Substitutions in a nanobody against a RelE/StbE family toxin

The target is a bacterial type II toxin-antitoxin system mRNA interferase toxin of the RelE/StbE family: MSLRWTRTALADLDAIFAAIAQDRPRAAERVIMALLSLGGGLLRHPRQGRPGRLHQTRELAAPRLPYVIVYALSPSLIDVETDVTILRVVHGAMRWPPEVPPQ

The binder, a nanobody numbered sequentially along its chain, starts from this baseline: EVQLVESGGGLVQPGGSLRLSCAASGSFSIIIYKAWYRQAPGKGRELVAGIFIRGTTYYADSVKGRFTISRDNAKNTLYLQMNSLRPEDTAVYYCAFLELLSTDEGVKLYWGQGTLVTVSS

Folding the sequences together gives this model.
């Protein structure tokens, strides 16, 4: 039972902060806090997201925010716990997955 | 247990400069956001400047061009260079670190105790 964010997911959060903070810095802070807390909640309820558009992923839409957390679940071989890996945080209007995955 | 300790505050004349430091001690995993806030008497705490994990910075409009946020990741230290200080910059300045947790809380926000900056003739 573990939760981690990939470097790409952290870069997504950085970009989200940068985009909002130019005009609404207090809102940018609140959005980042909400997204991080929402992602943390996947440890308690790992299957709350819908099956994702990308194979073997799940998607959790943020309440009242135009963002989607894209994540994967991995079963443990030794116990019944599930590992959660947050892969991306994408804007709901963004085309996801991209036509050619980034390297 | 993580502790943040600010230093560098004091009394300065208008037009002067100060450099604030925030030293972090203790053990923590990934700090995704570091920021300076301030609270003037009778007002709420406001974000002054922030720096995100990949280096994106933010500045409040009232301090743009006068204040510079920077960090030394090797020493877990955050800085605020404050130039051309004005009386309205008078406040208690706080640093804050946002830690990414491996728990269902997801994050933890750490605050320092604050350092007073007074800009007066």
């Amino acid at each position: 039972m573990s939760l981690r964010w990939t470097r790409t997911a952290l870069a997504d959060l950085d970009a989200i902060f940068a985009a909002i903070a130019q005009d609404r810095p207090r809102a940018a802070e609140r959005v980042i806090m909400a997204l991080l807390s929402l992602g943390g909640g996947l440890l308690r309820h790992p299957r709350q997201g819908r099956p994702g558009r990308l194979h073997q992923t799940r998607e959790l839409a943020a309440p009242r925010l135009p963002y989607v957390i894209v994540y994967a679940l991995s079963p443990s071989l030794i116990d019944v716990e599930t590992d959660v890996t947050i892969l991306r945080v994408v804007h709901g209007a963004m085309r996801w997955p991209p036509e050619v995955p980034p390297q | 247990e993580v502790q943040l300790v600010e230093s560098g505050g004091g009394l300065v004349q208008p037009g002067g400069s100060l450099r604030l430091s925030c030293a972090a001690s203790g053990s923590f995993s990934i700090i995704i956001y570091k920021a300076w806030y301030r609270q003037a008497p009778g007002k709420g705490r406001e974000l002054v400047a922030g720096i995100f994990i990949r280096g994106t910075t933010y500045y409040a409009d009232s301090v743009k061009g006068r204040f510079t946020i920077s960090r030394d990741n090797a020493k877990n230290t955050l800085y605020l260079q404050m130039n051309s200080l004005r009386p309205e910059d008078t406040a208690v300045y706080y640093c804050a670190f946002l830690e990414l947790l491996s728990t269902d809380e997801g994050v933890k926000l750490y605050w320092g105790q604050g350092t007073l900056v007074t800009v007066s003739s």

All structures and outcomes here are computed predictions, and none has been tested experimentally.

1. Is the I32L/F52Y mutant predicted to bind the target more tightly than the baseline? No, predicted binding is weaker. In the baseline, binder I32 in CDR1 rests on target L36, and binder F52 in CDR2 lies against target L13, D14, F17 and I32. Tyrosine's hydroxyl may suit that largely nonpolar patch poorly, but the mutant cannot be placed reliably and neither substitution is isolated.

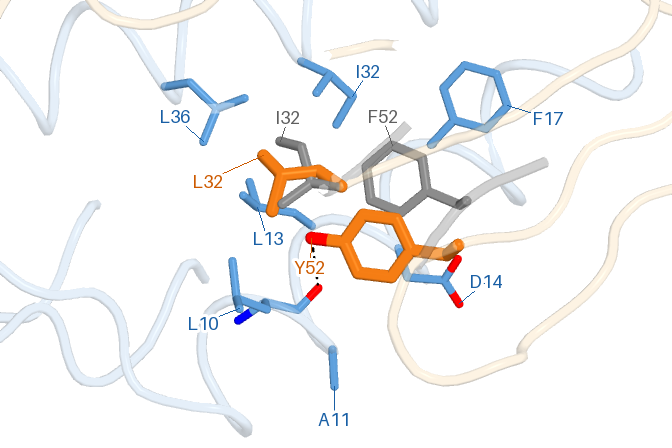
Binder substitutions F52Y and I32L, with old side chains gray, new ones orange and target residues, including F17 and L36, blue. Each close-up shows one of several predicted models, with close polar atoms joined by dashes; the discussion ignores those that don't recur across predictions.

2. How would you characterise the outcome of Y58I with L100G? Predicted binding is impaired. Binder Y58 in CDR2 covers target F17, A21 and P25, while binder L100 in CDR3 meets target W5. Both substitutions remove nonpolar surface, a plausible cost, though the new pose is too uncertain to confirm it.

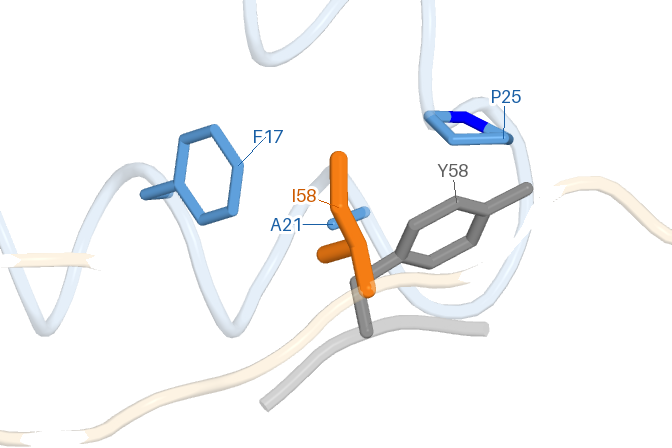
Binder Y58I beside target F17, A21 and P25.

3. Does F52N with D104P make the modelled association less stable? Yes, it becomes less stable. Asparagine brings a polar amide to binder F52's largely nonpolar patch, and proline cannot keep the salt bridge from binder D104, in CDR3, to target R44. No dependable pose emerges, and either substitution could be responsible.

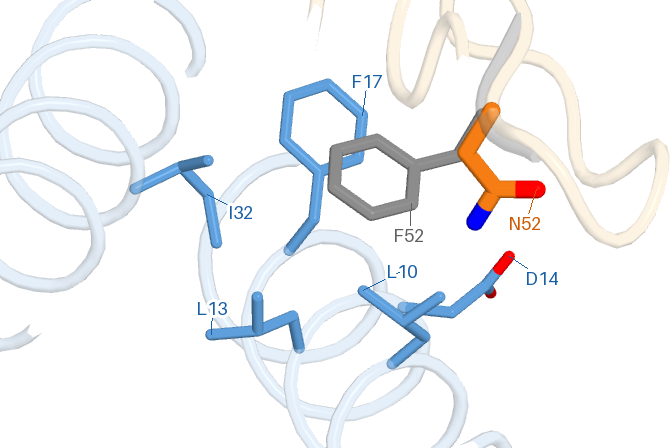
Binder F52N, laid onto the baseline pose, near target L13, F17 and I32.

4. Is I32V with I53R expected to weaken or strengthen the binder's grip? The predicted grip strengthens greatly, and this mutant becomes the baseline. Binder V32 only grazes target L36, but in CDR2, R53 settles against target L10, which I53 hardly reached. Binder L47 and L100 gain contacts with target R26 and L36 respectively, while binder R54 and T56 lose hydrogen bonds to target D14. Arginine's long, positive side chain may suit a spot beside both a leucine and an aspartate, though the two substitutions share the credit.

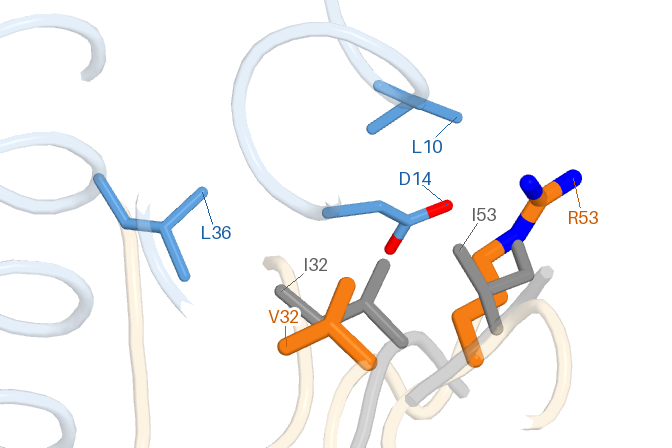
Binder I53R and I32V with target L10, D14 and L36.

5. How does D104T fare against the target compared with the baseline? It fares far worse in the prediction. Binder D104 lies against target R44 and pairs with its charge. Neutral threonine cannot form that salt bridge and may offer nothing in its place, but the model finds no trustworthy arrangement to inspect.

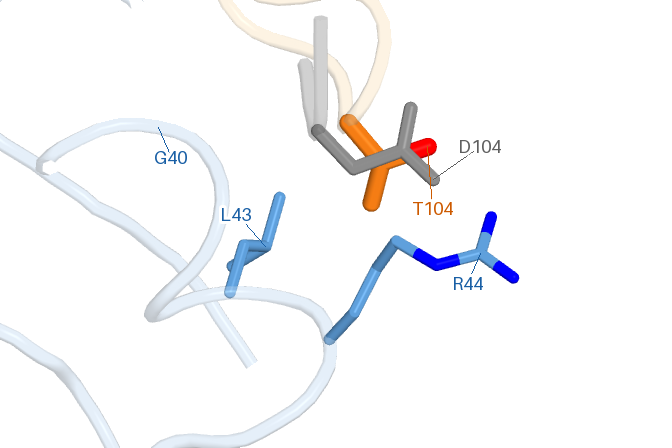
Binder D104T near target G40, L43 and R44.

6. Does G106M give tighter predicted binding than the baseline? No, it is much weaker. Binder G106 in CDR3 skims target L36, S37 and G40. The mutant has no clear placement; methionine may be too bulky here, or the loop may need glycine's backbone freedom.

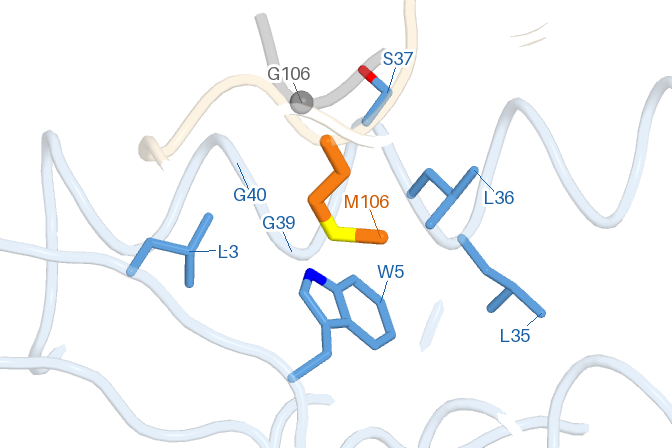
Binder G106M, laid onto the baseline pose, near target L36, S37 and G40.

7. What is the outcome of Y33W with Y58F? Predicted binding is severely impaired. Binder Y33 in CDR1 touches target F17 and hydrogen-bonds to target E29, whereas W33 keeps only the F17 contact. At binder position 58, the ring shifts from target P25 to F17 and A21, and binder L47 and F52 lose contact with target R26 and I32 respectively. Losing the hydroxyl that met the glutamate may matter, but the effects cannot be separated.

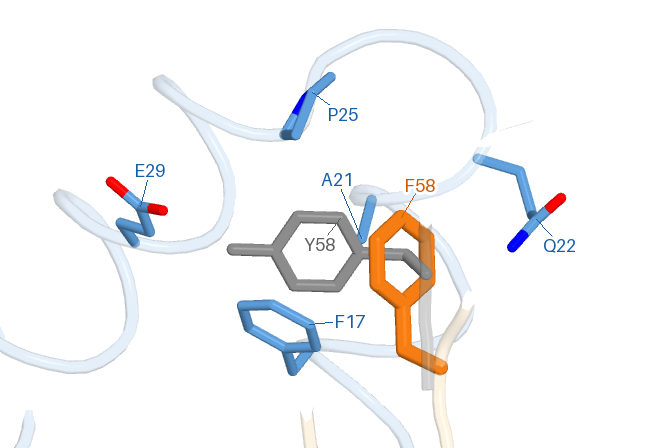
Binder Y58F with target F17, A21, P25 and E29.

8. Does A35L with F52Y destabilise the computed complex? Yes, greatly, and its geometry becomes uncertain. Binder A35 in CDR1 has no consistent target contact, so leucine might crowd the binder's own side chains. Tyrosine again adds size and polarity where binder F52 meets target L13, F17 and I32. Both mutants carrying it rank lower, although each has a second substitution.

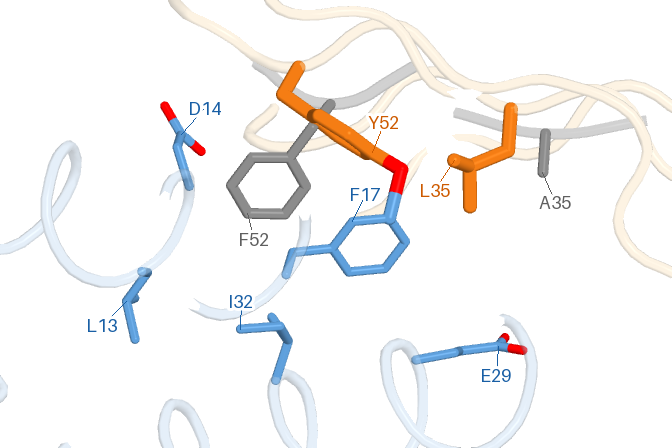
Binder F52Y and A35L with target L13, F17, E29 and I32.

9. Does F52L loosen or tighten the modelled grip? It tightens it greatly, and the mutant is the new baseline. Binder F52 spans target L13, D14, F17 and I32, whereas L52 touches target F17 and A18. Binder Y58 gains contact with target E29, and binder T56 leaves target A18. A smaller side chain may let CDR2 seat better against this helical surface, even while touching less of it directly.

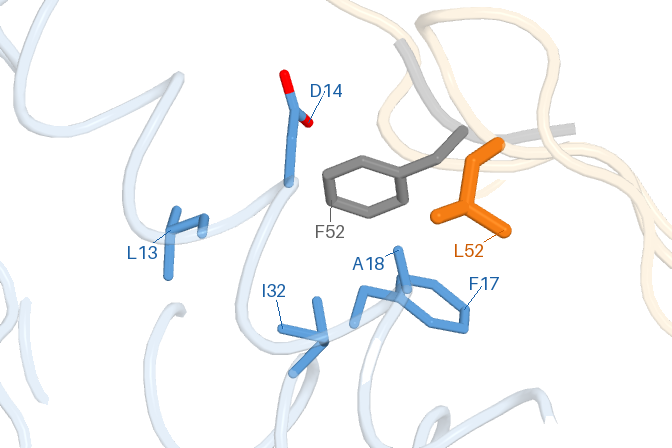
Binder F52L among target L13, D14, F17, A18 and I32.

10. How does L98I compare with the baseline? It is predicted to fare far worse. Binder L98 in CDR3 nestles against target M33, and the mutant cannot be positioned with confidence. Isoleucine is equally large and nonpolar but branches nearer the backbone, so shape probably matters here.

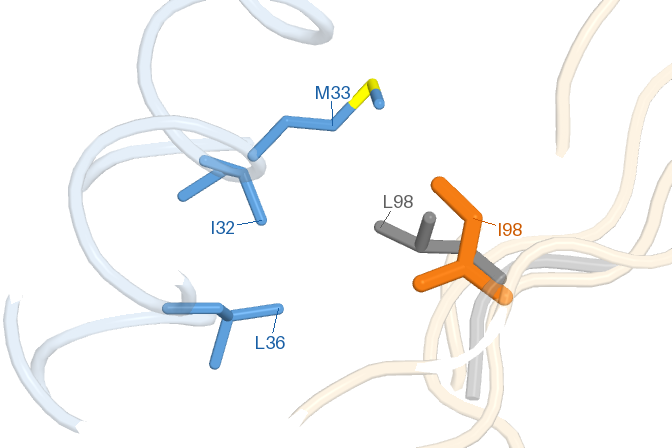
Binder L98I, laid onto the baseline pose, near target I32, M33 and L36.

11. Is the G106E mutant expected to bind more tightly? No, predicted binding is much weaker, with no settled pose. Binder G106 lightly brushes target L36 and G40. Charged glutamate and nonpolar methionine both do badly in its place, which points to limited space or backbone geometry more than polarity.

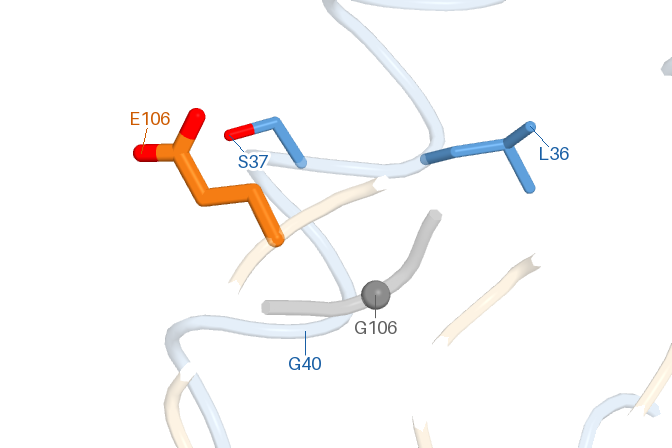
Binder G106E near target L36, S37 and G40.

12. How would you describe the outcome of R53I with D104E? Predicted binding is heavily impaired. In this baseline, binder R53 and R54 both form salt bridges with target D14; the mutant loses both, though R54 gains a backbone hydrogen bond to it. Binder E104 keeps the salt bridge to target R44 but loses D104's backbone hydrogen bond there and its contact with target L43. Either site could account for the drop.

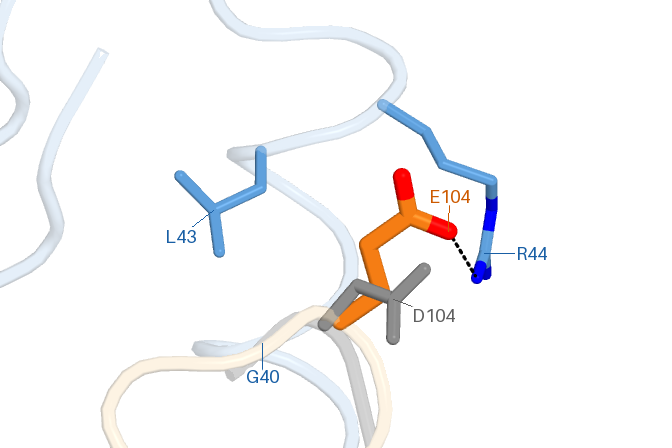
Binder D104E beside target G40, L43 and R44.

13. Does L52I with D104P make the predicted association less stable? No, it becomes more stable, and both substitutions enter the baseline. Binder I52 adds target D14 to leucine's contacts with F17 and A18. Binder P104 stays against target L43 and R44 without the salt bridge or hydrogen bond, while binder I30, V32 and R53 gain packing with target L10, L36 and D14 respectively. Charge at 104 is evidently dispensable here. Proline may brace the loop in a way threonine cannot, though its own contribution is not isolated.

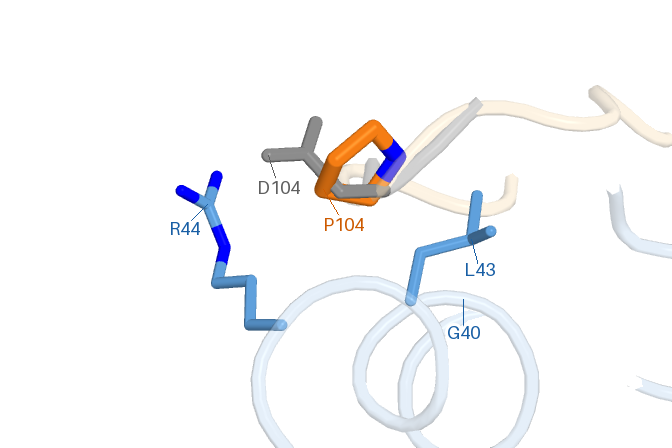
Binder D104P beside target G40, L43 and R44.

14. Is I52T expected to weaken or strengthen the grip? Neither; the predicted grip is essentially unchanged, and the baseline keeps isoleucine. Binder T52 retains target F17 but gives up D14 and A18, and binder R53 loses some packing against target D14. The lost contacts do not explain the tie, which suggests that compactness matters more at 52 than strictly nonpolar character.

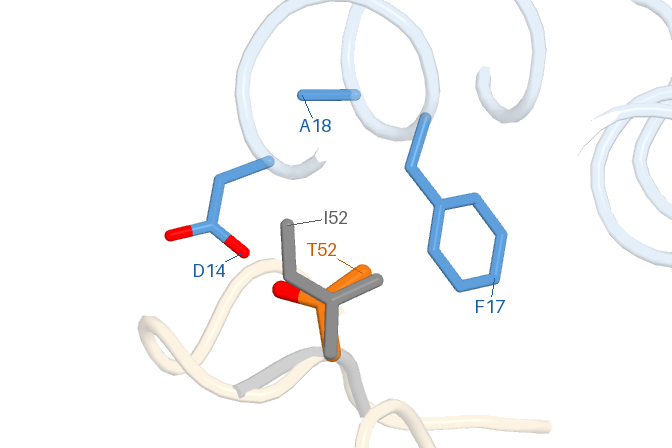
Binder I52T with target D14, F17 and A18.

15. How does I52F with R53I fare against the baseline? Far worse, by prediction. Binder F52 reaches back to target L13 and I32 and leaves A18, while binder I53 loses the salt bridge to target D14 and scarcely meets target L10. Binder I30, V32 and L47 lose contacts, and new hydrogen bonds from binder T56 and K64 to target D14 and Q22 apparently do not compensate. The result fits the earlier gain from shrinking residue 52, though both substitutions may contribute.

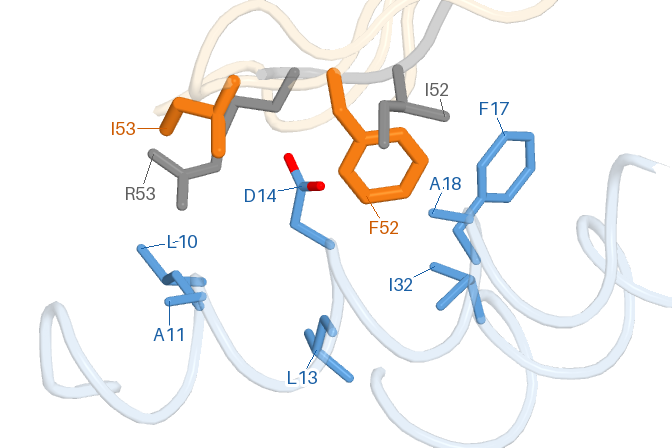
Binder I52F and R53I with target L10, L13, D14, F17 and I32.

16. Does R53I alone give tighter predicted binding? No, it is weaker, so arginine stays. Binder R53 lies along target L10 and D14 and forms a salt bridge with the latter; I53 merely grazes D14. Binder R54 gains contacts with target A11 and D14, but binder I30, T56 and Y58 each lose one. With the substitution isolated, arginine's advantage is clear, probably through both reach and charge.

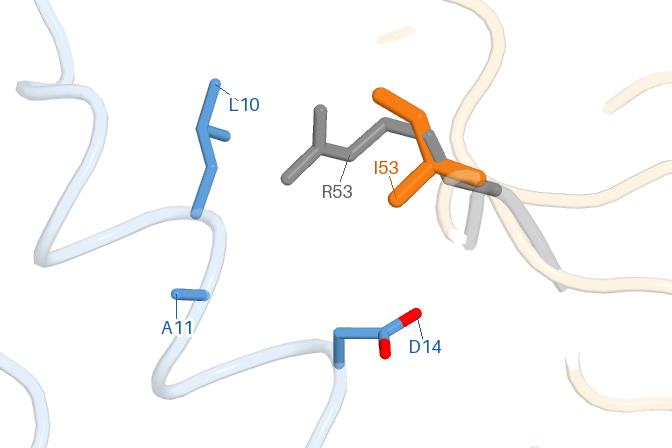
Binder R53I near target L10, A11 and D14.

The best design is the mutant from trial 13, which carries I32V, F52I, I53R and D104P and is predicted to bind far better than the starting nanobody: EVQLVESGGGLVQPGGSLRLSCAASGSFSIIVYKAWYRQAPGKGRELVAGIIRRGTTYYADSVKGRFTISRDNAKNTLYLQMNSLRPEDTAVYYCAFLELLSTPEGVKLYWGQGTLVTVSS

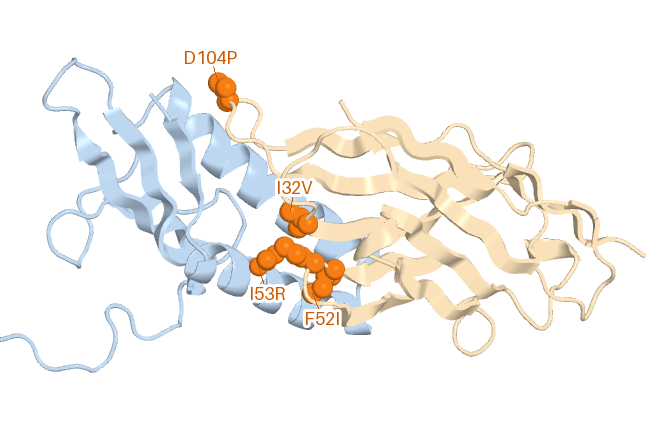
The whole final complex, with the target pale blue, the binder pale orange and side chains that differ from the start as orange spheres.

The predictions favor a binder that covers this target's helical face with well-fitted nonpolar side chains and meets its acidic residues with polar partners. Near target F17 and A18, binder position 52 does best with a compact residue: leucine beats phenylalanine, and isoleucine and threonine perform alike. Target L10 and D14 favor arginine at binder 53. Target E29 takes hydrogen bonds from binder Y58 and framework Y37, with binder Y33 and L47 alongside. In CDR3, the favored arrangement has binder L98 on target M33, L100 on target W5 and L36, and glycine at 106. Proline at binder 104 sits against target L43 and R44, while binder E105 supplies a salt bridge to R44.

The predictions argue against aromatic bulk at binder 52, isoleucine at 53 or 98, threonine at 104 and long side chains at 106. Replacing binder Y33, Y58 or L100 also looks risky, although those substitutions appear only in pairs.